Client: The target is a Clp ATPase C-terminal domain-containing protein from Bacteroidota.

Target sequence: MGFTLKITDAAKEFIADKGYDVQFGARPLHRAIQKYLEDALAEEILSLNVKQGDILIAGLDEENQKIKFEFGKKEEEAKV

Starting minibinder: GYINVDIYYDKDTNEWVVELREGEERETYRYPAKRPPKRPIRERFTYPAKSPIARQLALITAEIYIVVYERQ

Predicted structure:
Amino acid sequence: MGFTLKITDAAKEFIADKGYDVQFGARPLHRAIQKYLEDALAEEILSLNVKQGDILIAGLDEENQKIKFEFGKKEEEAKV
Amino acid sequence: GYINVDIYYDKDTNEWVVELREGEERETYRYPAKRPPKRPIRERFTYPAKSPIARQLALITAEIYIVVYERQ
């Protein structure tokens, strides 16, 4: 299974907010990455039917307070 | 201070490794071909390379830690 995983700035900030604690610092962050990114991906990857060469983008679902996954473009065009 | 990030593949454990260290300037090392930094490791995470996205997870983990560290 050879797909690419990318993440939006909003999703990075969301996970950072969930995993940072003023009293405990960045130690809970790895648990937040596991919970909000890794576990979410494992749950959705079977239903997404990801294929070799696909680009999968982790973005923020603000209404549901979770990470959602969408297919990105296999872009031949440059930056848009 | 800054947070320095080293990302490399460990042949002995077959894992992608992320190591965070405090440093005087921002740096990211990608491969174990360089000698390891002597500064103490602040945090260390590994991703088994049998996962096809292990390297990408390591890179994303580093990016998120940088976001958190730079907010402070």
């Amino acid at each position: 299974m050879g797909f690419t995983l990318k993440i939006t700035d909003a999703a990075k900030e969301f996970i950072a907010d969930k995993g940072y604690d003023v009293q405990f610092g960045a130690r809970p962050l790895h648990r937040a990455i596991q919970k909000y990114l890794e576990d979410a991906l494992a749950e959705e990857i079977l239903s997404l039917n990801v294929k070799q060469g696909d680009i999968l983008i982790a973005g923020l679902d603000e209404e549901n307070q979770k990470i959602k996954f969408e297919f990105g473009k296999k872009e031949e065009e440059a930056k848009v | 201070g800054y947070i320095n990030v080293d990302i490399y593949y460990d042949k002995d454990t077959n894992e992608w490794v992320v190591e965070l260290r405090e440093g005087e300037e921002r740096e990211t090392y990608r491969y174990p071909a360089k000698r390891p930094p002597k500064r103490p490791i602040r945090e260390r995470f590994t991703y088994p390379a049998k996962s096809p996205i292990a390297r990408q997870l390591a890179l994303i983990t580093a990016e998120i830690y940088i976001v958190v560290y730079e907010r402070q």

Consultant: All structures and binding effects here are predictions, not measurements, and may be mistaken.

Client: Is changing the binder's phenylalanine 45 to proline, glutamate 63 to aspartate, tyrosine 65 to phenylalanine and valine 68 to leucine likely to make it stickier?

Consultant: No, predicted binding is about unchanged, so the starting design remains the current lead. Asp63 preserves the salt bridge to target Lys12, and Leu68 still meets target Ala16 and Tyr20. Pro45 leaves target His30, and Phe65, lacking a hydroxyl, gives up hydrogen bonds to the target backbone at Ala26 and His30.

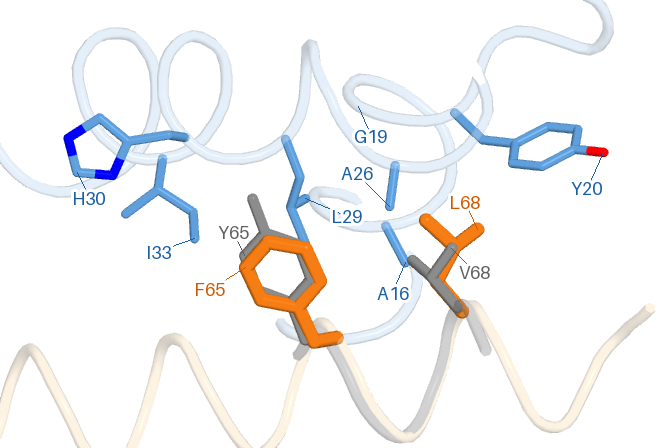
Valine 68 to leucine and tyrosine 65 to phenylalanine near target Tyr20, Ala26 and Leu29, with old side chains gray, new ones orange and target residues blue. Each close-up shows one of several predicted models, with close polar atoms joined by dashes; only those that persist from model to model count as bonds in the text.

Client: Does tyrosine 65 to phenylalanine with arginine 71 to lysine strengthen or weaken binding?

Consultant: Neither, as modelled. Phe65 still rests against target Ala26 and Leu29, while Lys71 drops the salt bridge to target Asp17. New contacts from binder Phe45 and Val67 may compensate.

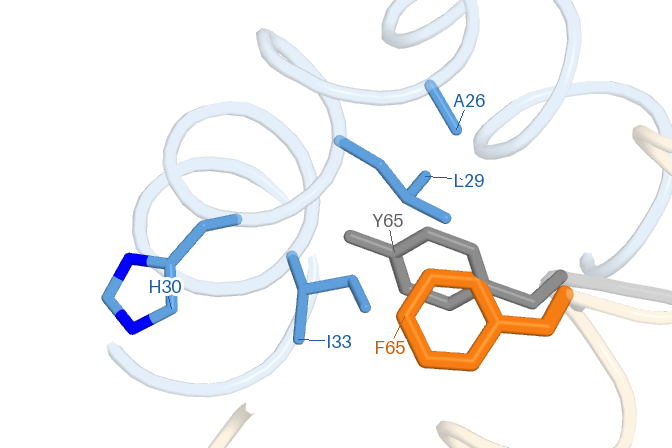
Tyrosine 65 to phenylalanine beside target Ala26, Leu29, His30 and Ile33.

Client: What is the net effect of phenylalanine 45 to valine, isoleucine 64 to leucine and tyrosine 65 to arginine?

Consultant: Essentially none is predicted. Leu64 occupies the same largely hydrophobic target patch of Lys12, Ile15, Leu29 and Ile33, but misses Ala16. Arg65 retains only target Leu29, and Val45 has no lasting contact.

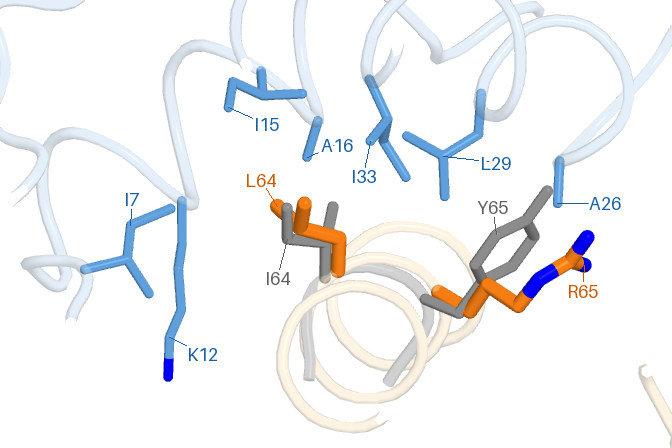
Isoleucine 64 to leucine and tyrosine 65 to arginine near target Ile15, Leu29 and Ile33.

Client: With phenylalanine 45 to leucine, glutamate 63 to tryptophan, tyrosine 65 to valine and valine 68 to tyrosine, would the complex be more or less stable?

Consultant: About equally stable, by prediction. Leu45 keeps target His30, and Trp63 trades the salt bridge for contact with target Ile7. Val65 touches only target Leu29, while Tyr68 hydrogen bonds to the backbone of target Gly25. Gains and losses may cancel.

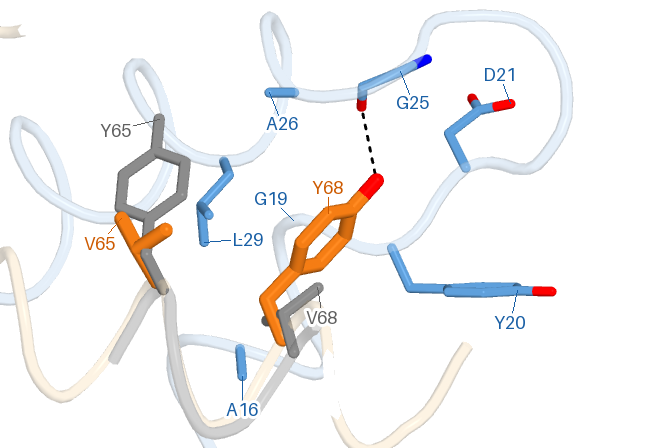
Valine 68 to tyrosine and tyrosine 65 to valine near target Tyr20, Gly25 and Leu29.

Client: Are isoleucine 53 to glutamate, threonine 61 to methionine and isoleucine 64 to phenylalanine likely to harm binding?

Consultant: Yes, severe harm is predicted, and the mutant has no reliable bound arrangement. In the current lead, Ile53 lies against target Phe3 and Leu41, while Thr61 and Ile64 share target Ile33. Charge on the first greasy patch or crowding at the second could be responsible.

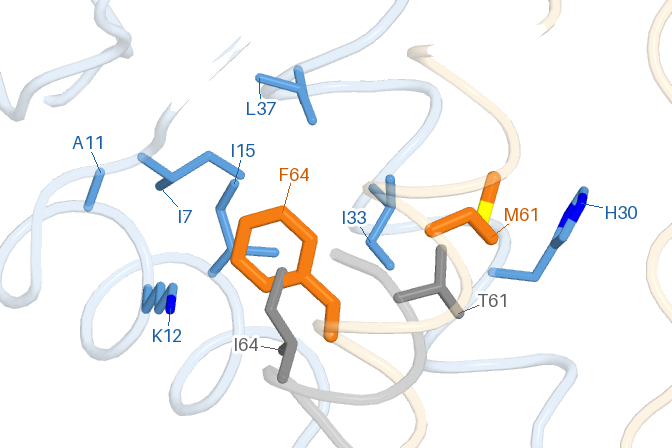
Isoleucine 64 to phenylalanine and threonine 61 to methionine near target Ile15, Ile33 and Leu37.

Client: Do glutamine 56 to tyrosine, isoleucine 60 to leucine and valine 68 to aspartate disrupt association?

Consultant: Yes, association is predicted to suffer. Tyr56 keeps the backbone hydrogen bond to target Phe3, and Leu60 stays against target Leu5 and Ile7. Asp68, however, largely loses valine's packing with target Ala16, Tyr20 and Leu29. A carboxylate probably suits that surface poorly, though this mutant doesn't isolate it.

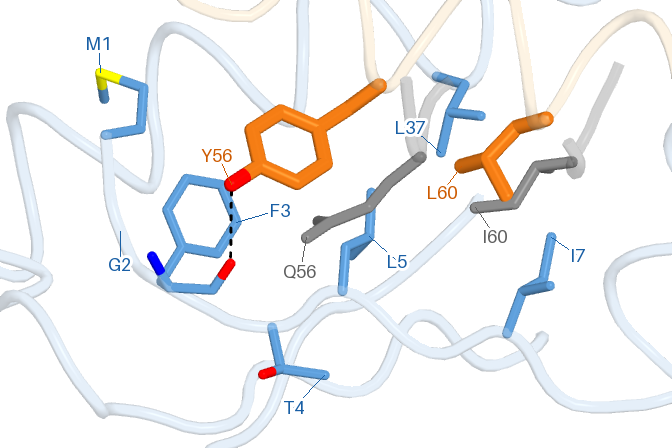
Glutamine 56 to tyrosine and isoleucine 60 to leucine along target Phe3, Leu5 and Ile7.

Client: Is phenylalanine 45 to valine alone likely to make the binder stickier?

Consultant: Yes, it is predicted to be stickier and becomes the current lead. Valine only grazes target His30, where phenylalanine packs. Binder Leu57 gains target Leu5 and binder Val67 gains target Ala16, although binder Tyr65 loses its bond to His30. The binder's helix may settle differently, but the local contact doesn't explain the gain.

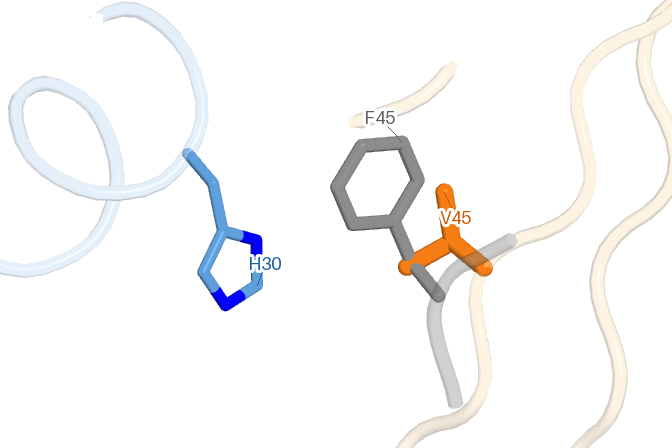
Phenylalanine 45 to valine beside target His30.

Client: Does adding tyrosine 65 to phenylalanine strengthen or weaken binding?

Consultant: Neither; predicted binding stays about the same. Both rings contact target Ala26, Leu29 and Ile33, suggesting the hydroxyl is dispensable. Elsewhere, binder Arg71 loses a salt bridge to target Glu13. The current lead keeps tyrosine.

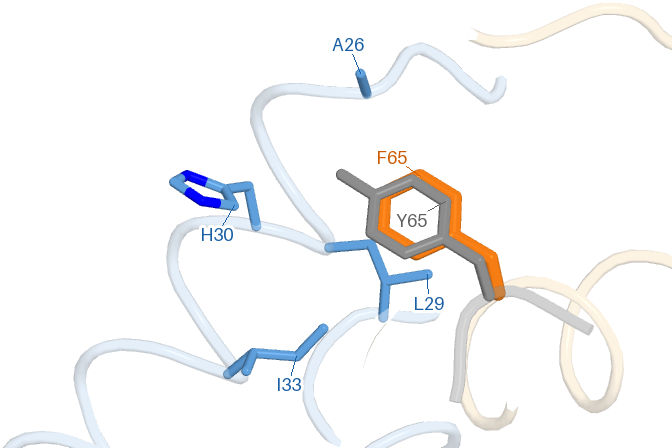
Tyrosine 65 to phenylalanine among target Ala26, Leu29, His30 and Ile33.

Client: What is the net effect of leucine 57 to phenylalanine, glutamate 63 to lysine and isoleucine 64 to leucine?

Consultant: A net loss in predicted binding. Phe57 adds target Leu37 and Glu38, but Leu64 loses target Ala16 and Leu29. Lys63 also replaces the salt bridge with a like charge beside target Lys12. Repulsion, poorer packing or both may be to blame.

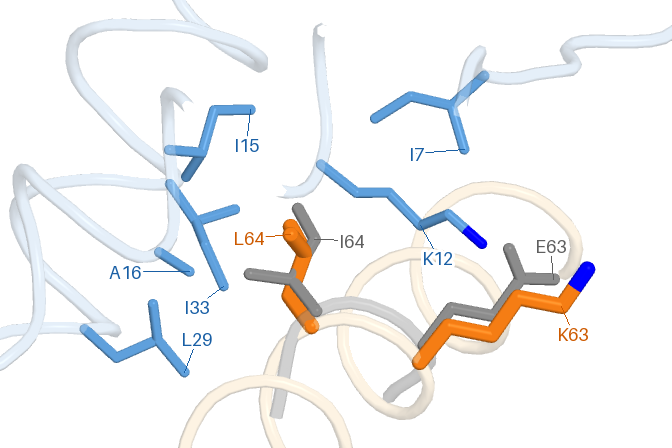
Isoleucine 64 to leucine and glutamate 63 to lysine near target Lys12, Ala16 and Leu29.

Client: Would isoleucine 53 to valine, arginine 55 to histidine, glutamate 63 to aspartate and isoleucine 64 to arginine leave the complex more or less stable?

Consultant: Far less stable, the prediction says, with no dependable placement of the binder. Binder Arg55 has no regular partner to lose, and Asp63 appears tolerated in the first mutant. My main suspect is Arg64, which would put a charge among target Ile15, Leu29 and Ile33, though Val53 might also fit target Phe3 less well.

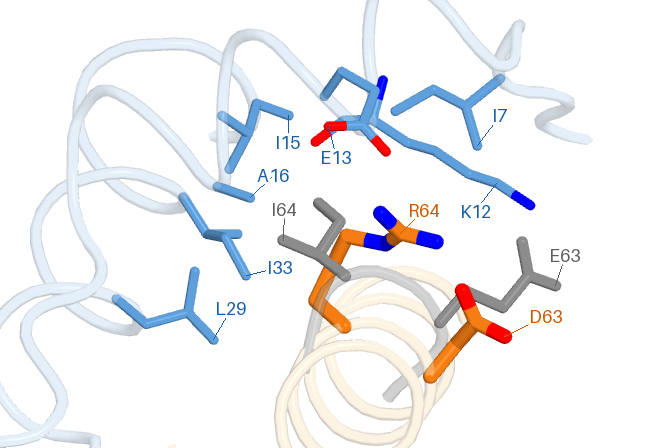
Isoleucine 64 to arginine and glutamate 63 to aspartate near target Lys12, Ile15 and Ile33.

Client: Are tyrosine 47 to alanine, glutamine 56 to histidine, isoleucine 60 to aspartate and glutamate 63 to tyrosine likely to be harmful?

Consultant: Yes, predicted binding is far worse, and the new contacts are too uncertain to read. The changes disturb Gln56's hydrogen bonds to the target backbone, Ile60's packing along the target strand from Leu5 to Ile7, and Glu63's salt bridge. Tyr47 has only glancing contacts to lose. Their effects can't be separated here.

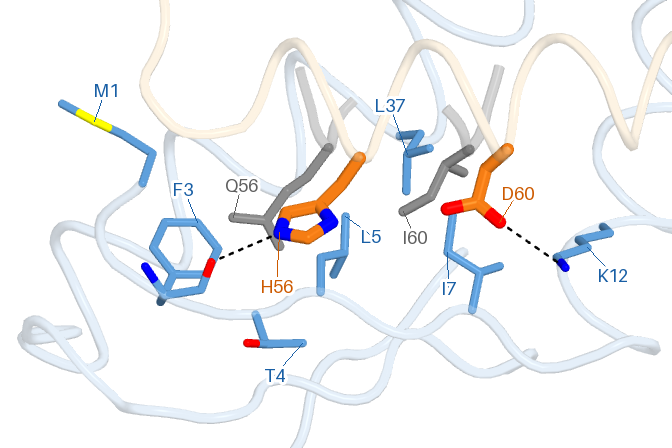
Isoleucine 60 to aspartate and glutamine 56 to histidine along target Phe3, Leu5 and Ile7.

Client: Do arginine 55 to glycine, isoleucine 60 to aspartate and valine 67 to leucine disrupt association?

Consultant: Yes, modelled association weakens. Asp60 retains target Ile7 but loses Leu5 and Lys6, and Leu67 shifts from target Ala16 to Lys12 and Glu13. Aspartate probably covers the strand's hydrophobic side chains poorly. Position 55 stays out of contact, though glycine could loosen the binder's helix.

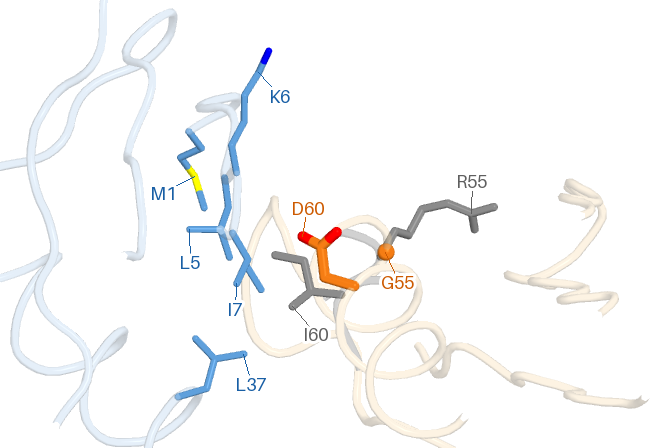
Isoleucine 60 to aspartate and arginine 55 to glycine, with target Leu5, Lys6 and Ile7.

Client: Is glutamine 56 to histidine alone likely to make the binder stickier?

Consultant: No, expect about the same binding, so the current lead stands. Histidine keeps contact with target Thr4 but loses the backbone hydrogen bonds to target Phe3 and Leu5, which suggests they contribute little overall.

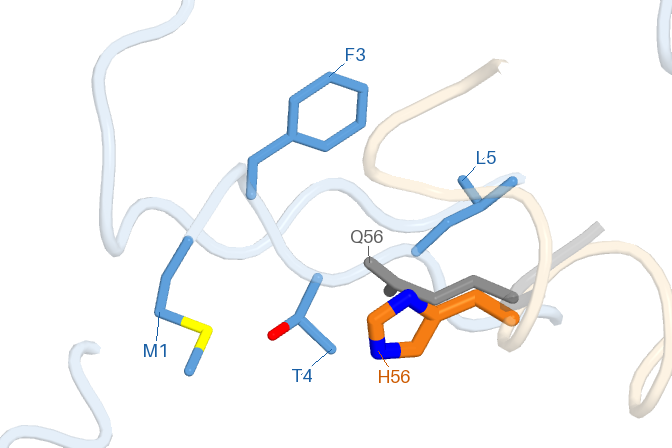
Glutamine 56 to histidine beside target Phe3, Thr4 and Leu5.

Client: Do tyrosine 47 to arginine, lysine 50 to alanine, glutamine 56 to aspartate and tyrosine 65 to phenylalanine strengthen or weaken binding?

Consultant: They are predicted to strengthen it, and all four join the current lead. Where tyrosine only brushes target Glu38, Arg47 forms a salt bridge. Asp56 hydrogen bonds to the backbone of target Leu5, Phe65 contacts target Ala26, Leu29 and His30, and position 50 remains uninvolved. The new charge pair is a plausible cause, but it isn't tested alone.

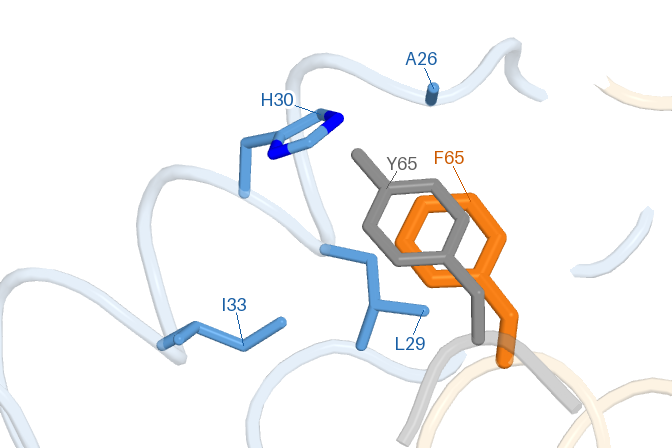
Tyrosine 65 to phenylalanine near target Ala26, Leu29, His30 and Ile33.

Client: What is the net effect of valine 45 to tyrosine and leucine 57 to tyrosine?

Consultant: A net gain in predicted binding, and both carry forward. Tyr57 keeps target Leu5 and Glu38 and also reaches Leu37, while Tyr45 sits against target His30, as valine does in the preceding lead. The ring at 57 may fill its site better, although phenylalanine reaches the same residues in a weaker mutant, so credit stays uncertain.

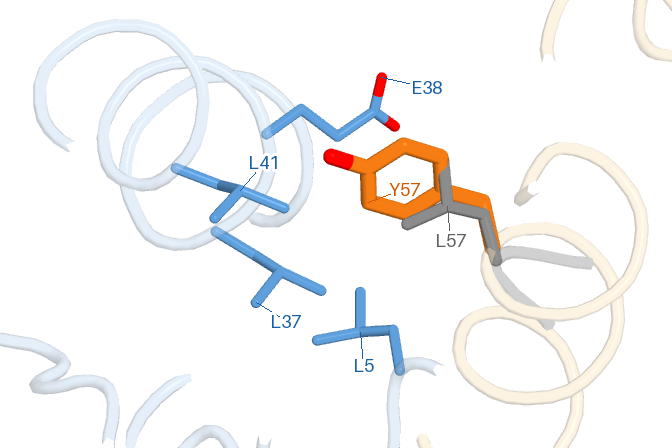
Leucine 57 to tyrosine among target Leu5, Leu37, Glu38 and Leu41.

Client: With proline 37 to arginine, alanine 54 to serine and glutamate 63 to valine, would the complex be more or less stable?

Consultant: More stable, as computed, making this the current lead. Positions 37 and 54 have no lasting target contact before or after. Val63 packs against target Lys12 instead of pairing with its charge, binder Val67 joins it, and binder Val68 regains target Tyr20. Covering lysine's hydrocarbon stem may be worth more than a salt bridge, but the other changes could act indirectly.

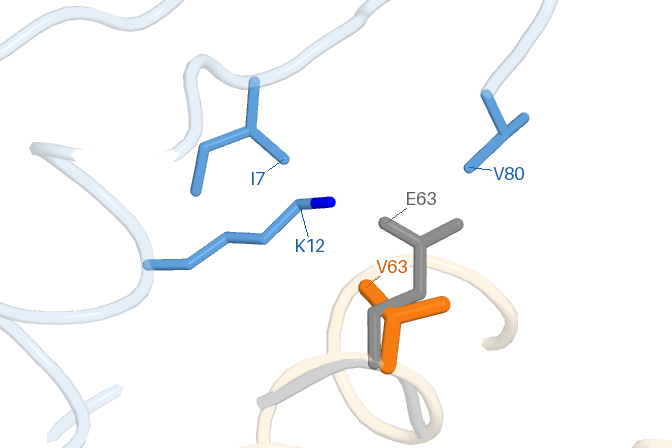
Glutamate 63 to valine near target Ile7, Lys12 and Val80.

Client: Are arginine 47 to threonine, proline 52 to valine, isoleucine 64 to leucine and arginine 71 to glutamate likely to harm binding?

Consultant: Yes, a large loss is predicted. Thr47 forfeits the salt bridge to target Glu38, and Glu71 those to target Glu13 and Asp17, which may now repel it. Leu64 again misses target Ala16 and Leu29. Val52 adds target Phe3, apparently too little to compensate.

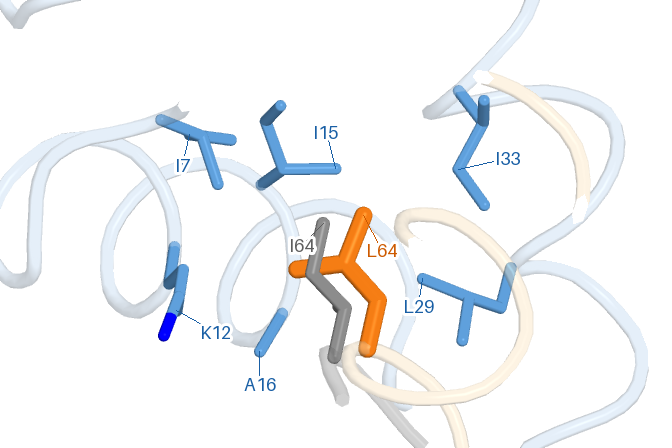
Isoleucine 64 to leucine among target Ile15, Ala16, Leu29 and Ile33.

Client: Which design comes out best?

Consultant: The current lead, carrying Arg37, Tyr45, Arg47, Ala50, Ser54, Asp56, Tyr57, Val63 and Phe65. It is predicted to bind far better than the start, with a confidently modelled interface.

Its sequence: GYINVDIYYDKDTNEWVVELREGEERETYRYPAKRPRKRPIRERYTRPAASPISRDYALITAVIFIVVYERQ

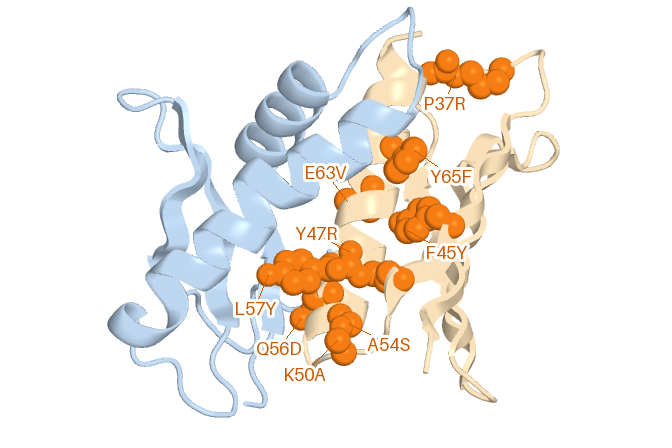
The whole final complex, with the target pale blue, the binder pale orange and side chains that differ from the start as orange spheres.

Client: What does this target want from a binder?

Consultant: The predictions favor a hydrophobic helix face: Ile60 along target Leu5 to Ile7, Ile64 among target Ile15, Ala16, Leu29 and Ile33, and Val68 against target Ala16 and Tyr20. Binder Ile53, Tyr57 and Phe65 extend that face, and Val63 and Val67 cover target Lys12. At the edges, they favor positive charges, with Arg47 facing target Glu38 and Arg71 facing target Glu13 and Asp17. Binder positions 45, 56 and 65 accept varied side chains.

They disfavor charge at binder positions 53, 60, 64 and 68, lysine at 63 and glutamate at 71, and even leucine at 64 packs less fully than isoleucine. Those warnings all come from combined changes, so each is an inference.